# Substitutions at the interface of a nanobody with a DUF5666 protein

The target was a DUF5666 domain-containing protein from Lacibacter.

Target sequence: MKPLFIPLLISFLFLGLTSRSQSVTEKDFRLMIDGKIYSDTVNLITVSDLLKMKTVTVNFTWINVKSLVIYYQPAFCEASIQRCTTNILCNDAKDLTKKMKPGDIVGISADEAVNRQGVKVYIKEVFFRIK

Starting nanobody, numbered sequentially along the chain: QVQLVESGGGSVQAGGSLRLSCAASGYTESQFLMAWFRQAPGKGDERVAVILTRIGFTNYADSVKGRFTISQDNAKNTVYLQMNSLKPEDTALYYCASAPNIRSFLDGPNWGQGTQVTVSS

Folding the sequences together gives this model.
Amino acid sequence: MKPLFIPLLISFLFLGLTSRSQSVTEKDFRLMIDGKIYSDTVNLITVSDLLKMKTVTVNFTWINVKSLVIYYQPAFCEASIQRCTTNILCNDAKDLTKKMKPGDIVGISADEAVNRQGVKVYIKEVFFRIK
Amino acid sequence: QVQLVESGGGSVQAGGSLRLSCAASGYTESQFLMAWFRQAPGKGDERVAVILTRIGFTNYADSVKGRFTISQDNAKNTVYLQMNSLKPEDTALYYCASAPNIRSFLDGPNWGQGTQVTVSS
Repeated sequence: MKPLFIPLLISFLFLGLTSRSQSVTEKDFRLMIDGKIYSDTVNLITVSDLLKMKTVTVNFTWINVKSLVIYYQPAFCEASIQRCTTNILCNDAKDLTKKMKPGDIVGISADEAVNRQGVKVYIKEVFFRIK
Repeated sequence: QVQLVESGGGSVQAGGSLRLSCAASGYTESQFLMAWFRQAPGKGDERVAVILTRIGFTNYADSVKGRFTISQDNAKNTVYLQMNSLKPEDTALYYCASAPNIRSFLDGPNWGQGTQVTVSS
């Protein structure tokens, strides 16, 4: 009699139901740039500091960022994009960043990111306004 | 699935004003990027104005800067284009586009069908 109920009590202590049933949805995913989470509104930054950025990851380690897309919206010109083929901000992106002026917008996002099962997921972009 | 419906087009004399609306419905995700485009007879599409709604950034084509204003109503799923000091050159089919994020915009935004604006001399 007792062994049957002891496993159930142990299962109660493993209330993984609370973490699994509620835990993580796409709204919980945040980009990290060099380990830092930025505001989901707009972040003021200099071109110099933006150029120092290297690695884009997610606040949940099982989400794999496979590629990046960077959005460049100058205040007075048409927007453009640059893709990077890894989670590392590439030289072509840095070349466009160097051209940005105060008031311009730079957006960094995952072009492709996947969960453990290889299913594509969305992560909210990080936006910077050049100061 | 987001559906976009434009309204507020019509005929007006030069110097007049119109306010266009783009109502978004059926969306399950916030529309982060919304834009107004226009197509004049015999011309390609022109991006007139854009709003990045999460961050409040707006941008305008040189041809409309200072005369047109894009805005969003916090209480409605609607983006507006206030068009002042209208010129005959502003005559076009005006239509809106939206996307929940940059990647979706690049893959293809949601398009409205458009509203005609005619400005007579």

All structures and binding changes reported here were computed, not observed experimentally.

## The CDR2 surface and its neighboring loops

The first design combined I to L at position 55, F to V at 57 and N to I at 59 in CDR2 with L to Q at 106 in CDR3, and was predicted to be a far looser partner for the target. Binder I55 had rested against target T41, V42, I105 and F127, F57 against Q73 and I105, and L106 against I81, while N59 had hydrogen-bonded to the backbone of A75. No reliable complex emerged. Disturbed hydrophobic packing was a plausible cause, but no single substitution could be blamed.

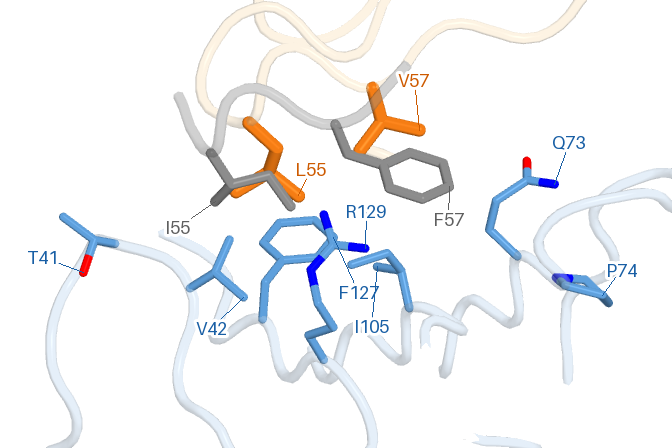
Substitutions I to L at 55 and F to V at 57 near target V42, Q73, I105 and F127, with old side chains gray, new ones orange and target residues blue. Dashes in these pictures mark polar contacts in a single prediction; some don't hold up in repeat predictions, and the text doesn't count them.

For I to V at position 102 with R to D at 103, both in CDR3, the computed result was a loss of affinity. Binder I102 had contacted target Y71, E125 and F127, with a backbone hydrogen bond to E125; the shorter valine retained only Y71. R103 had formed a salt bridge with target D111, whereas aspartate placed a like charge beside it. A new bridge to target R83 apparently did not compensate.

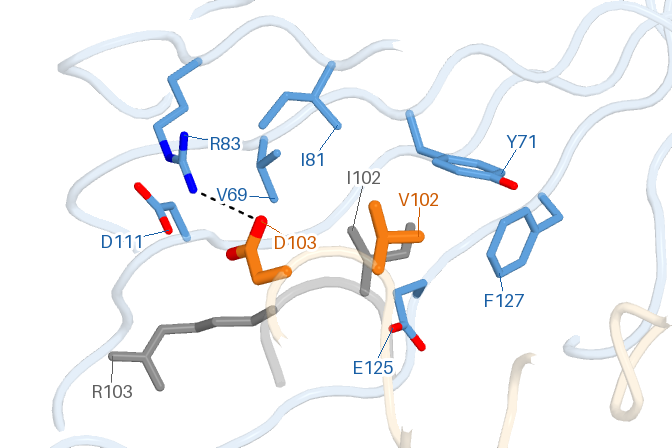
Substitutions R to D at 103 and I to V at 102 near target Y71, R83, D111 and E125.

Compared with the working design, still the starting sequence, a binder carrying F to R at position 32 in CDR1 and L to R at 52 in CDR2 showed a large predicted loss. F32 had lain against target F127, and L52 had grazed Y71, I105 and F127. The variant could not be placed reliably, perhaps because this largely nonpolar patch accommodated charges poorly.

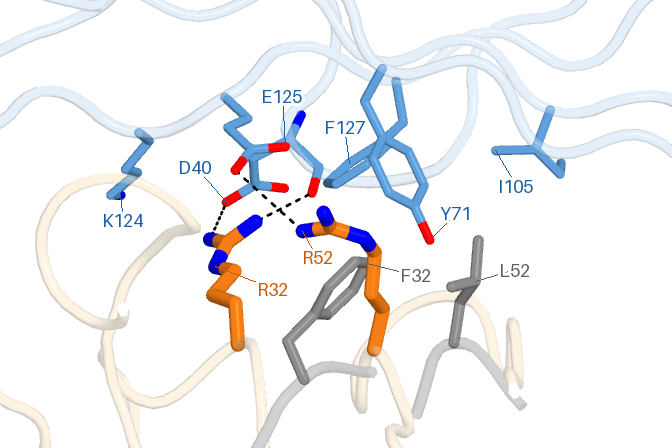
Substitutions L to R at 52 and F to R at 32 near target Y71, I105 and F127.

With I to T at position 55 alone, the nanobody was expected to hold the target far more loosely, and its binding mode became uncertain. Threonine keeps the branching of isoleucine but is smaller and bears a hydroxyl, which probably suited the nonpolar target residues V42, I105 and F127 badly.

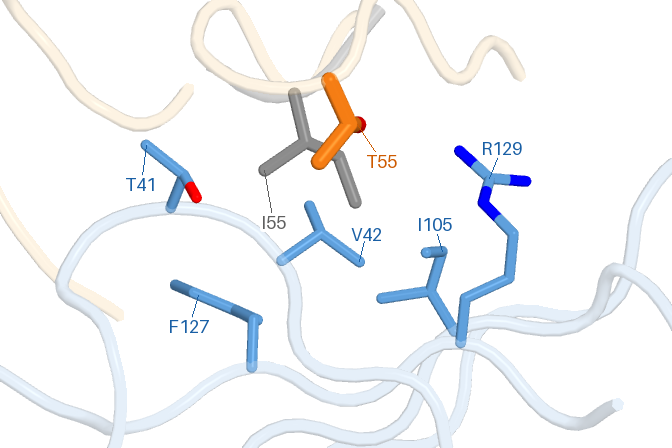
Substitution I to T at 55 near target T41, V42, I105 and F127.

The prediction for L to Y at position 52, F to R at 57, N to S at 59 and L to S at 106 was a large loss. These substitutions made the side chains facing target I105 and I81 more polar, which may have weakened packing. Without a dependable structure, their effects could not be separated.

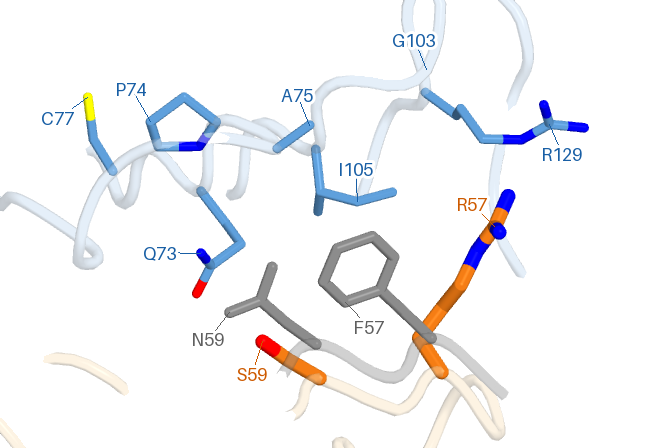
Substitutions F to R at 57 and N to S at 59 near target Q73, A75 and I105.

Relative to the working design, R to G at position 54 with I to V at 55 sharply lowered modelled affinity. Although close to the like-charged target K124, binder R54 had formed a salt bridge with E125, hydrogen-bonded to the backbones of D40 and E125, and leaned on F127. Glycine offered no side chain for these interactions, and valine shortened the neighboring hydrophobic contact. No convincing pose was found.

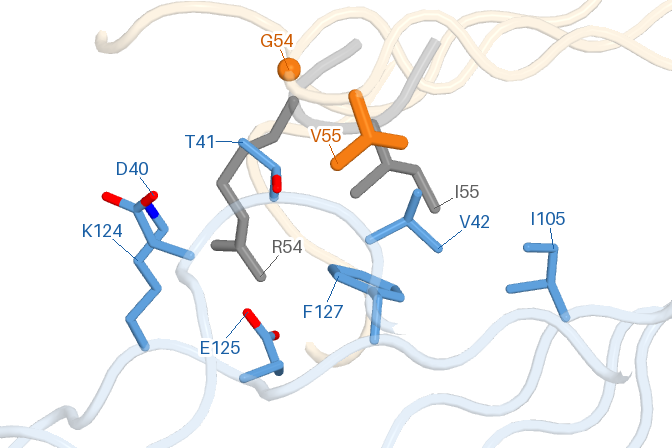
Substitutions I to V at 55 and R to G at 54 near target D40, I105, E125 and F127.

Introducing F to V at position 32, V to S at 50, F to L at 57 and N to A at 59 gave a looser predicted partner. Binder L57 preserved the contacts with target Q73 and I105. However, V32 no longer reached F127, S50 in CDR2 lost a marginal contact with Q73, and A59 lacked the hydrogen bond to A75. The smaller side chains probably left the interface underfilled, despite a new salt bridge from binder D107 to target R83.

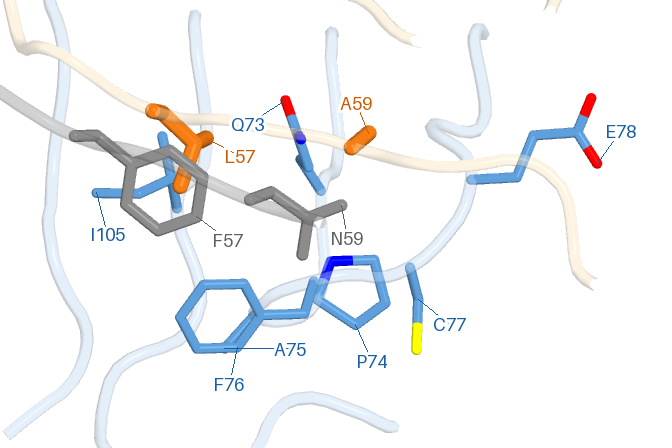
Substitutions F to L at 57 and N to A at 59 near target Q73, A75 and I105.

## Around target Y71 and Y122

For E to D at position 29 in CDR1 with N to S at 101 in CDR3, the computed outcome was a loss. Neither residue at 29 contacted the target steadily, and serine sat against target Y122 as asparagine had. The contacts did not explain the decline.

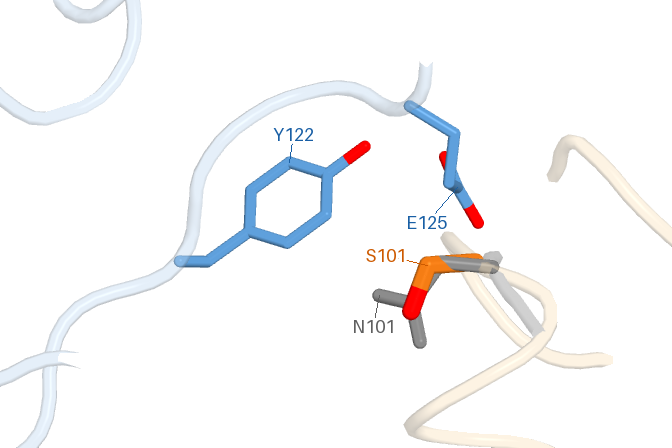
Substitution N to S at 101 near target Y122 and E125.

Against the working design, the binder carrying L to F at position 52 lost predicted affinity. The ring packed against target Y71 and F127, which leucine had only brushed. Added contact was therefore no guarantee of improvement; the larger side chain may have crowded its neighbors.

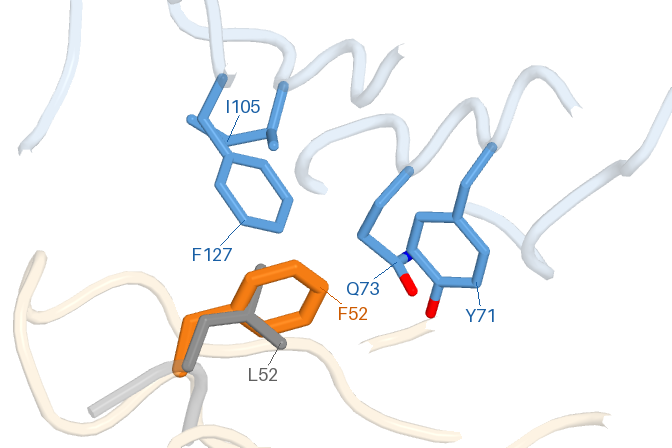
Substitution L to F at 52 near target Y71, I105 and F127.

With N to D at position 101, the nanobody was predicted to be a tighter partner, and this became the working design. Aspartate, similar in size but negatively charged, kept the contact with target Y122. Elsewhere, binder L33 gained packing with target Y71, framework R47 with E78, and I102 with I81, while R103 lost its packing with D111. With no salt bridge at 101 itself, the benefit may have come from a small resettling of the interface.

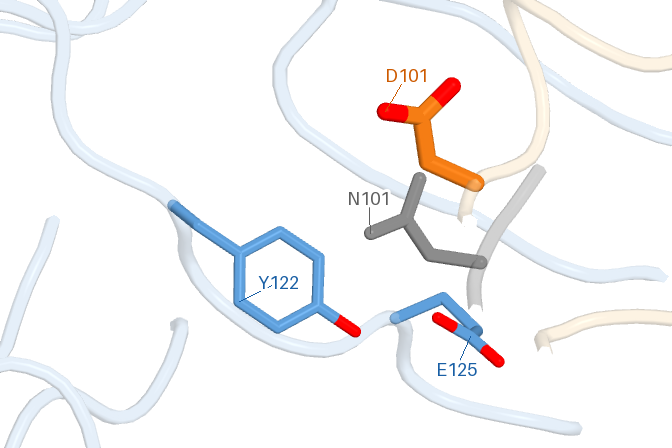
Substitution N to D at 101 near target Y122 and E125.

The modelled effect of Q to I at position 31 in CDR1 was a large loss. Neither side chain touched the target steadily, yet binder F32 lost contact with target E125, L33 with Y71, and R47 with E78, while R54 approached the like-charged K124. The substitution probably acted indirectly, by altering the loop that presented F32 and L33.

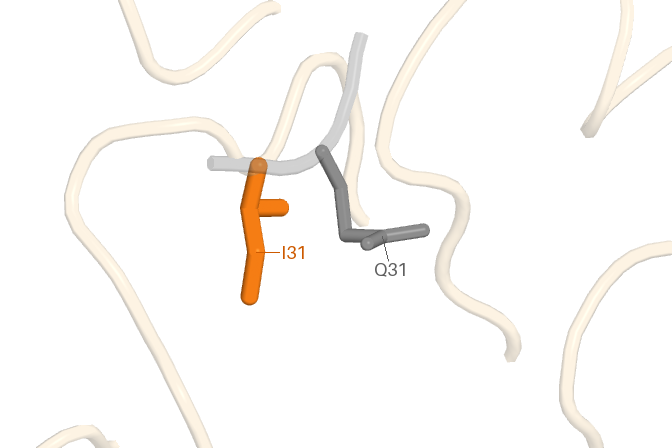
Substitution Q to I at 31, with no target residue near enough to draw.

## The loops across the target strands

In comparison with the working design, a binder carrying S to N at position 30, T to P at 53, N to I at 59 and F to L at 105 gained predicted affinity, and all four substitutions were kept. Positions 30 in CDR1 and 53 in CDR2 made no steady target contact before or after. I59 stayed against target Q73 but gave up hydrogen bonds to the backbones of P74, A75 and C77, so these were evidently dispensable here. In CDR3, L105 contacted target Y71 and I81 as phenylalanine had. Proline may have stiffened CDR2, but the source of the gain was not isolated.

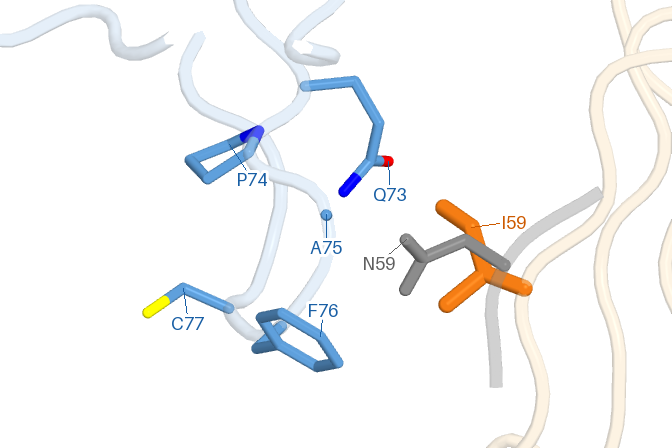
Substitution N to I at 59 near target Q73, P74, A75 and C77.

Adding D to E at position 101 and R to K at 103 made the nanobody a tighter partner in the model, and the pair was carried forward. The longer glutamate packed against target Y122, which aspartate by then only skimmed. Lysine remained against target D111, with a backbone hydrogen bond in place of the salt bridge, and binder I102 gained contact with target E125. Both charges were conserved, suggesting that reach and shape mattered.

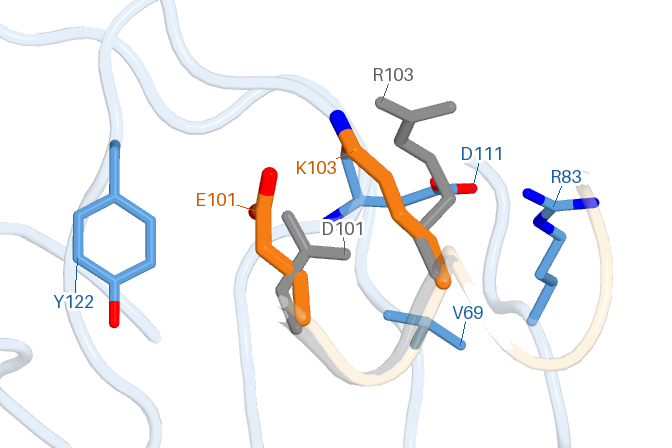
Substitutions R to K at 103 and D to E at 101 near target D111 and Y122.

For F to P at position 32, the prediction was a large loss. Binder F32 had spanned target Y71, E125 and F127, whereas proline made no steady contact. Binder L52 also left F127, and new contacts from F57 to target R129 and from I102 to F127 did not make up the difference. The aromatic ring appeared to support the surrounding interface.

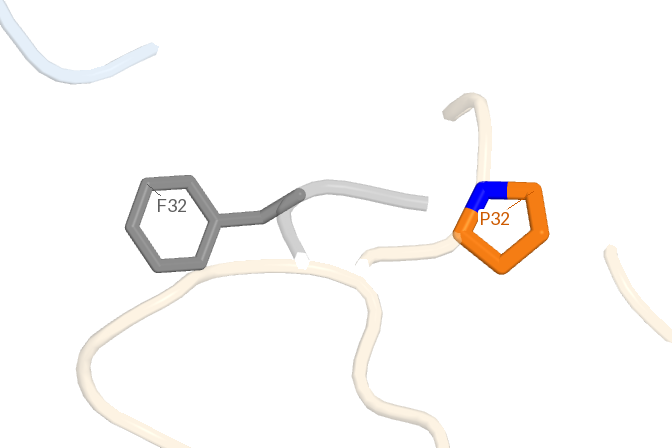
Substitution F to P at 32, with the old binder laid onto the new pose and no target residue near enough to draw.

Relative to the working design, F to H at position 32, L to M at 33, I to N at 55 and I to F at 102 greatly reduced computed affinity. No trustworthy complex was obtained. Added polarity at 32 and 55, altered packing of 33 on target Y71, and added bulk at 102 could each have contributed.

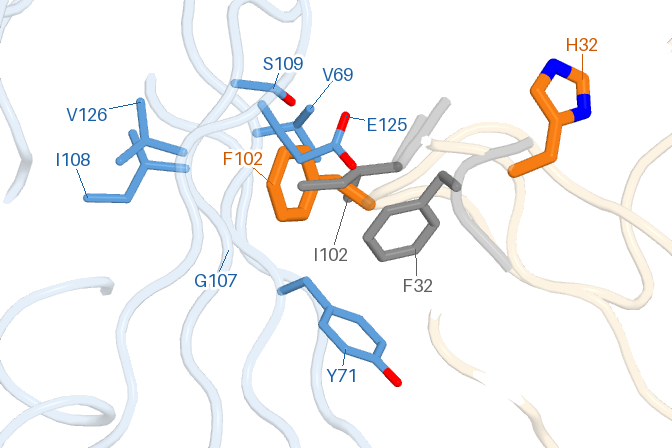
Substitutions I to F at 102 and F to H at 32 near target V69, Y71 and E125, with the variant laid onto the earlier design's pose.

Given F to H at position 32 and R to F at 54, the nanobody was expected to bind far more loosely, and its placement was uncertain. Histidine offered target F127 a smaller, more polar ring, while phenylalanine could not reproduce arginine's polar bonds to target D40 and E125. Either might have been responsible.

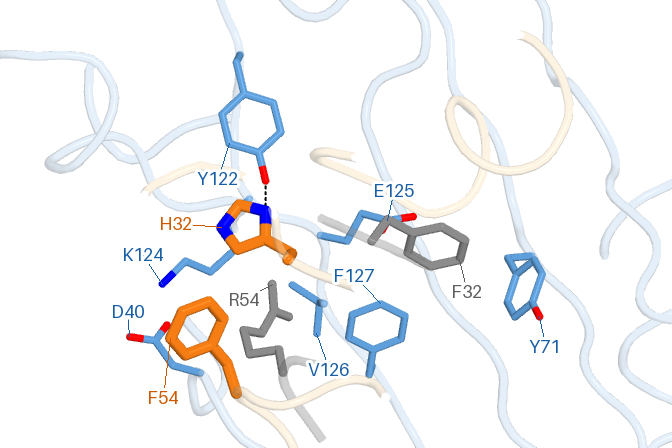
Substitutions R to F at 54 and F to H at 32 near target D40, Y71, E125 and F127.

The computed outcome of I to Y at position 102 was a large loss. Binder I102 had fitted among target V69, Y71, G107 and E125. The variant had no reliable pose, plausibly because a rigid aromatic ring was too large for this site.

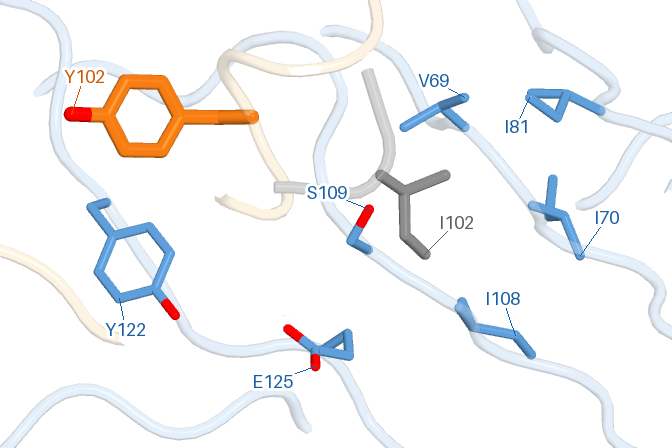
Substitution I to Y at 102 near target V69, S109 and E125, with the variant laid onto the earlier design's pose.

## The interface as a whole

The best design carried N30, P53, I59, E101, K103 and L105. It had a confidently modelled interface and was predicted to bind far better than the starting nanobody.

Final sequence: QVQLVESGGGSVQAGGSLRLSCAASGYTENQFLMAWFRQAPGKGDERVAVILPRIGFTIYADSVKGRFTISQDNAKNTVYLQMNSLKPEDTALYYCASAPEIKSLLDGPNWGQGTQVTVSS

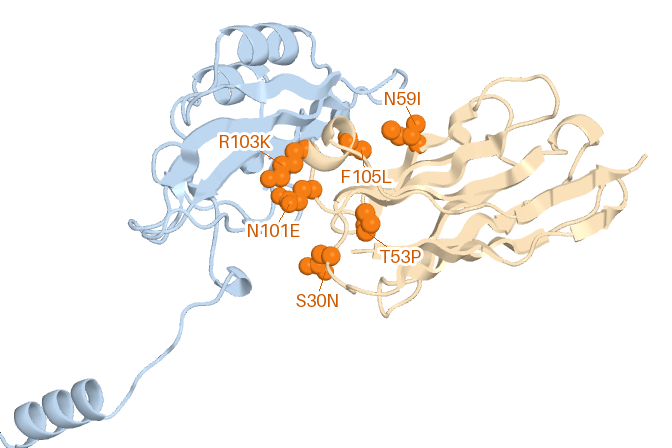
The final complex, with the target pale blue, the binder pale orange and side chains differing from the start as orange spheres.

The predictions favored a closely fitted hydrophobic core over target Y71, I105 and F127, supplied by binder F32, L33, L52, I55, F57 and I102. Single substitutions supported phenylalanine at 32, leucine at 52 and isoleucine at 55 and 102. Binder I59 covered target Q73, while L105 and L106 covered I81, although their individual contributions were not isolated.

Around this core, the favored designs kept R54 against target D40 and E125, an acidic residue at 101 beside Y122, and a basic residue at 103 beside D111. Salt bridges from binder R47 to target E78 and from D107 to R83 completed the rim. The predictions argued against polar or shortened side chains in the core, aromatic bulk at 52 or 102, and assuming that a residue without target contacts, such as binder Q31, could be replaced freely.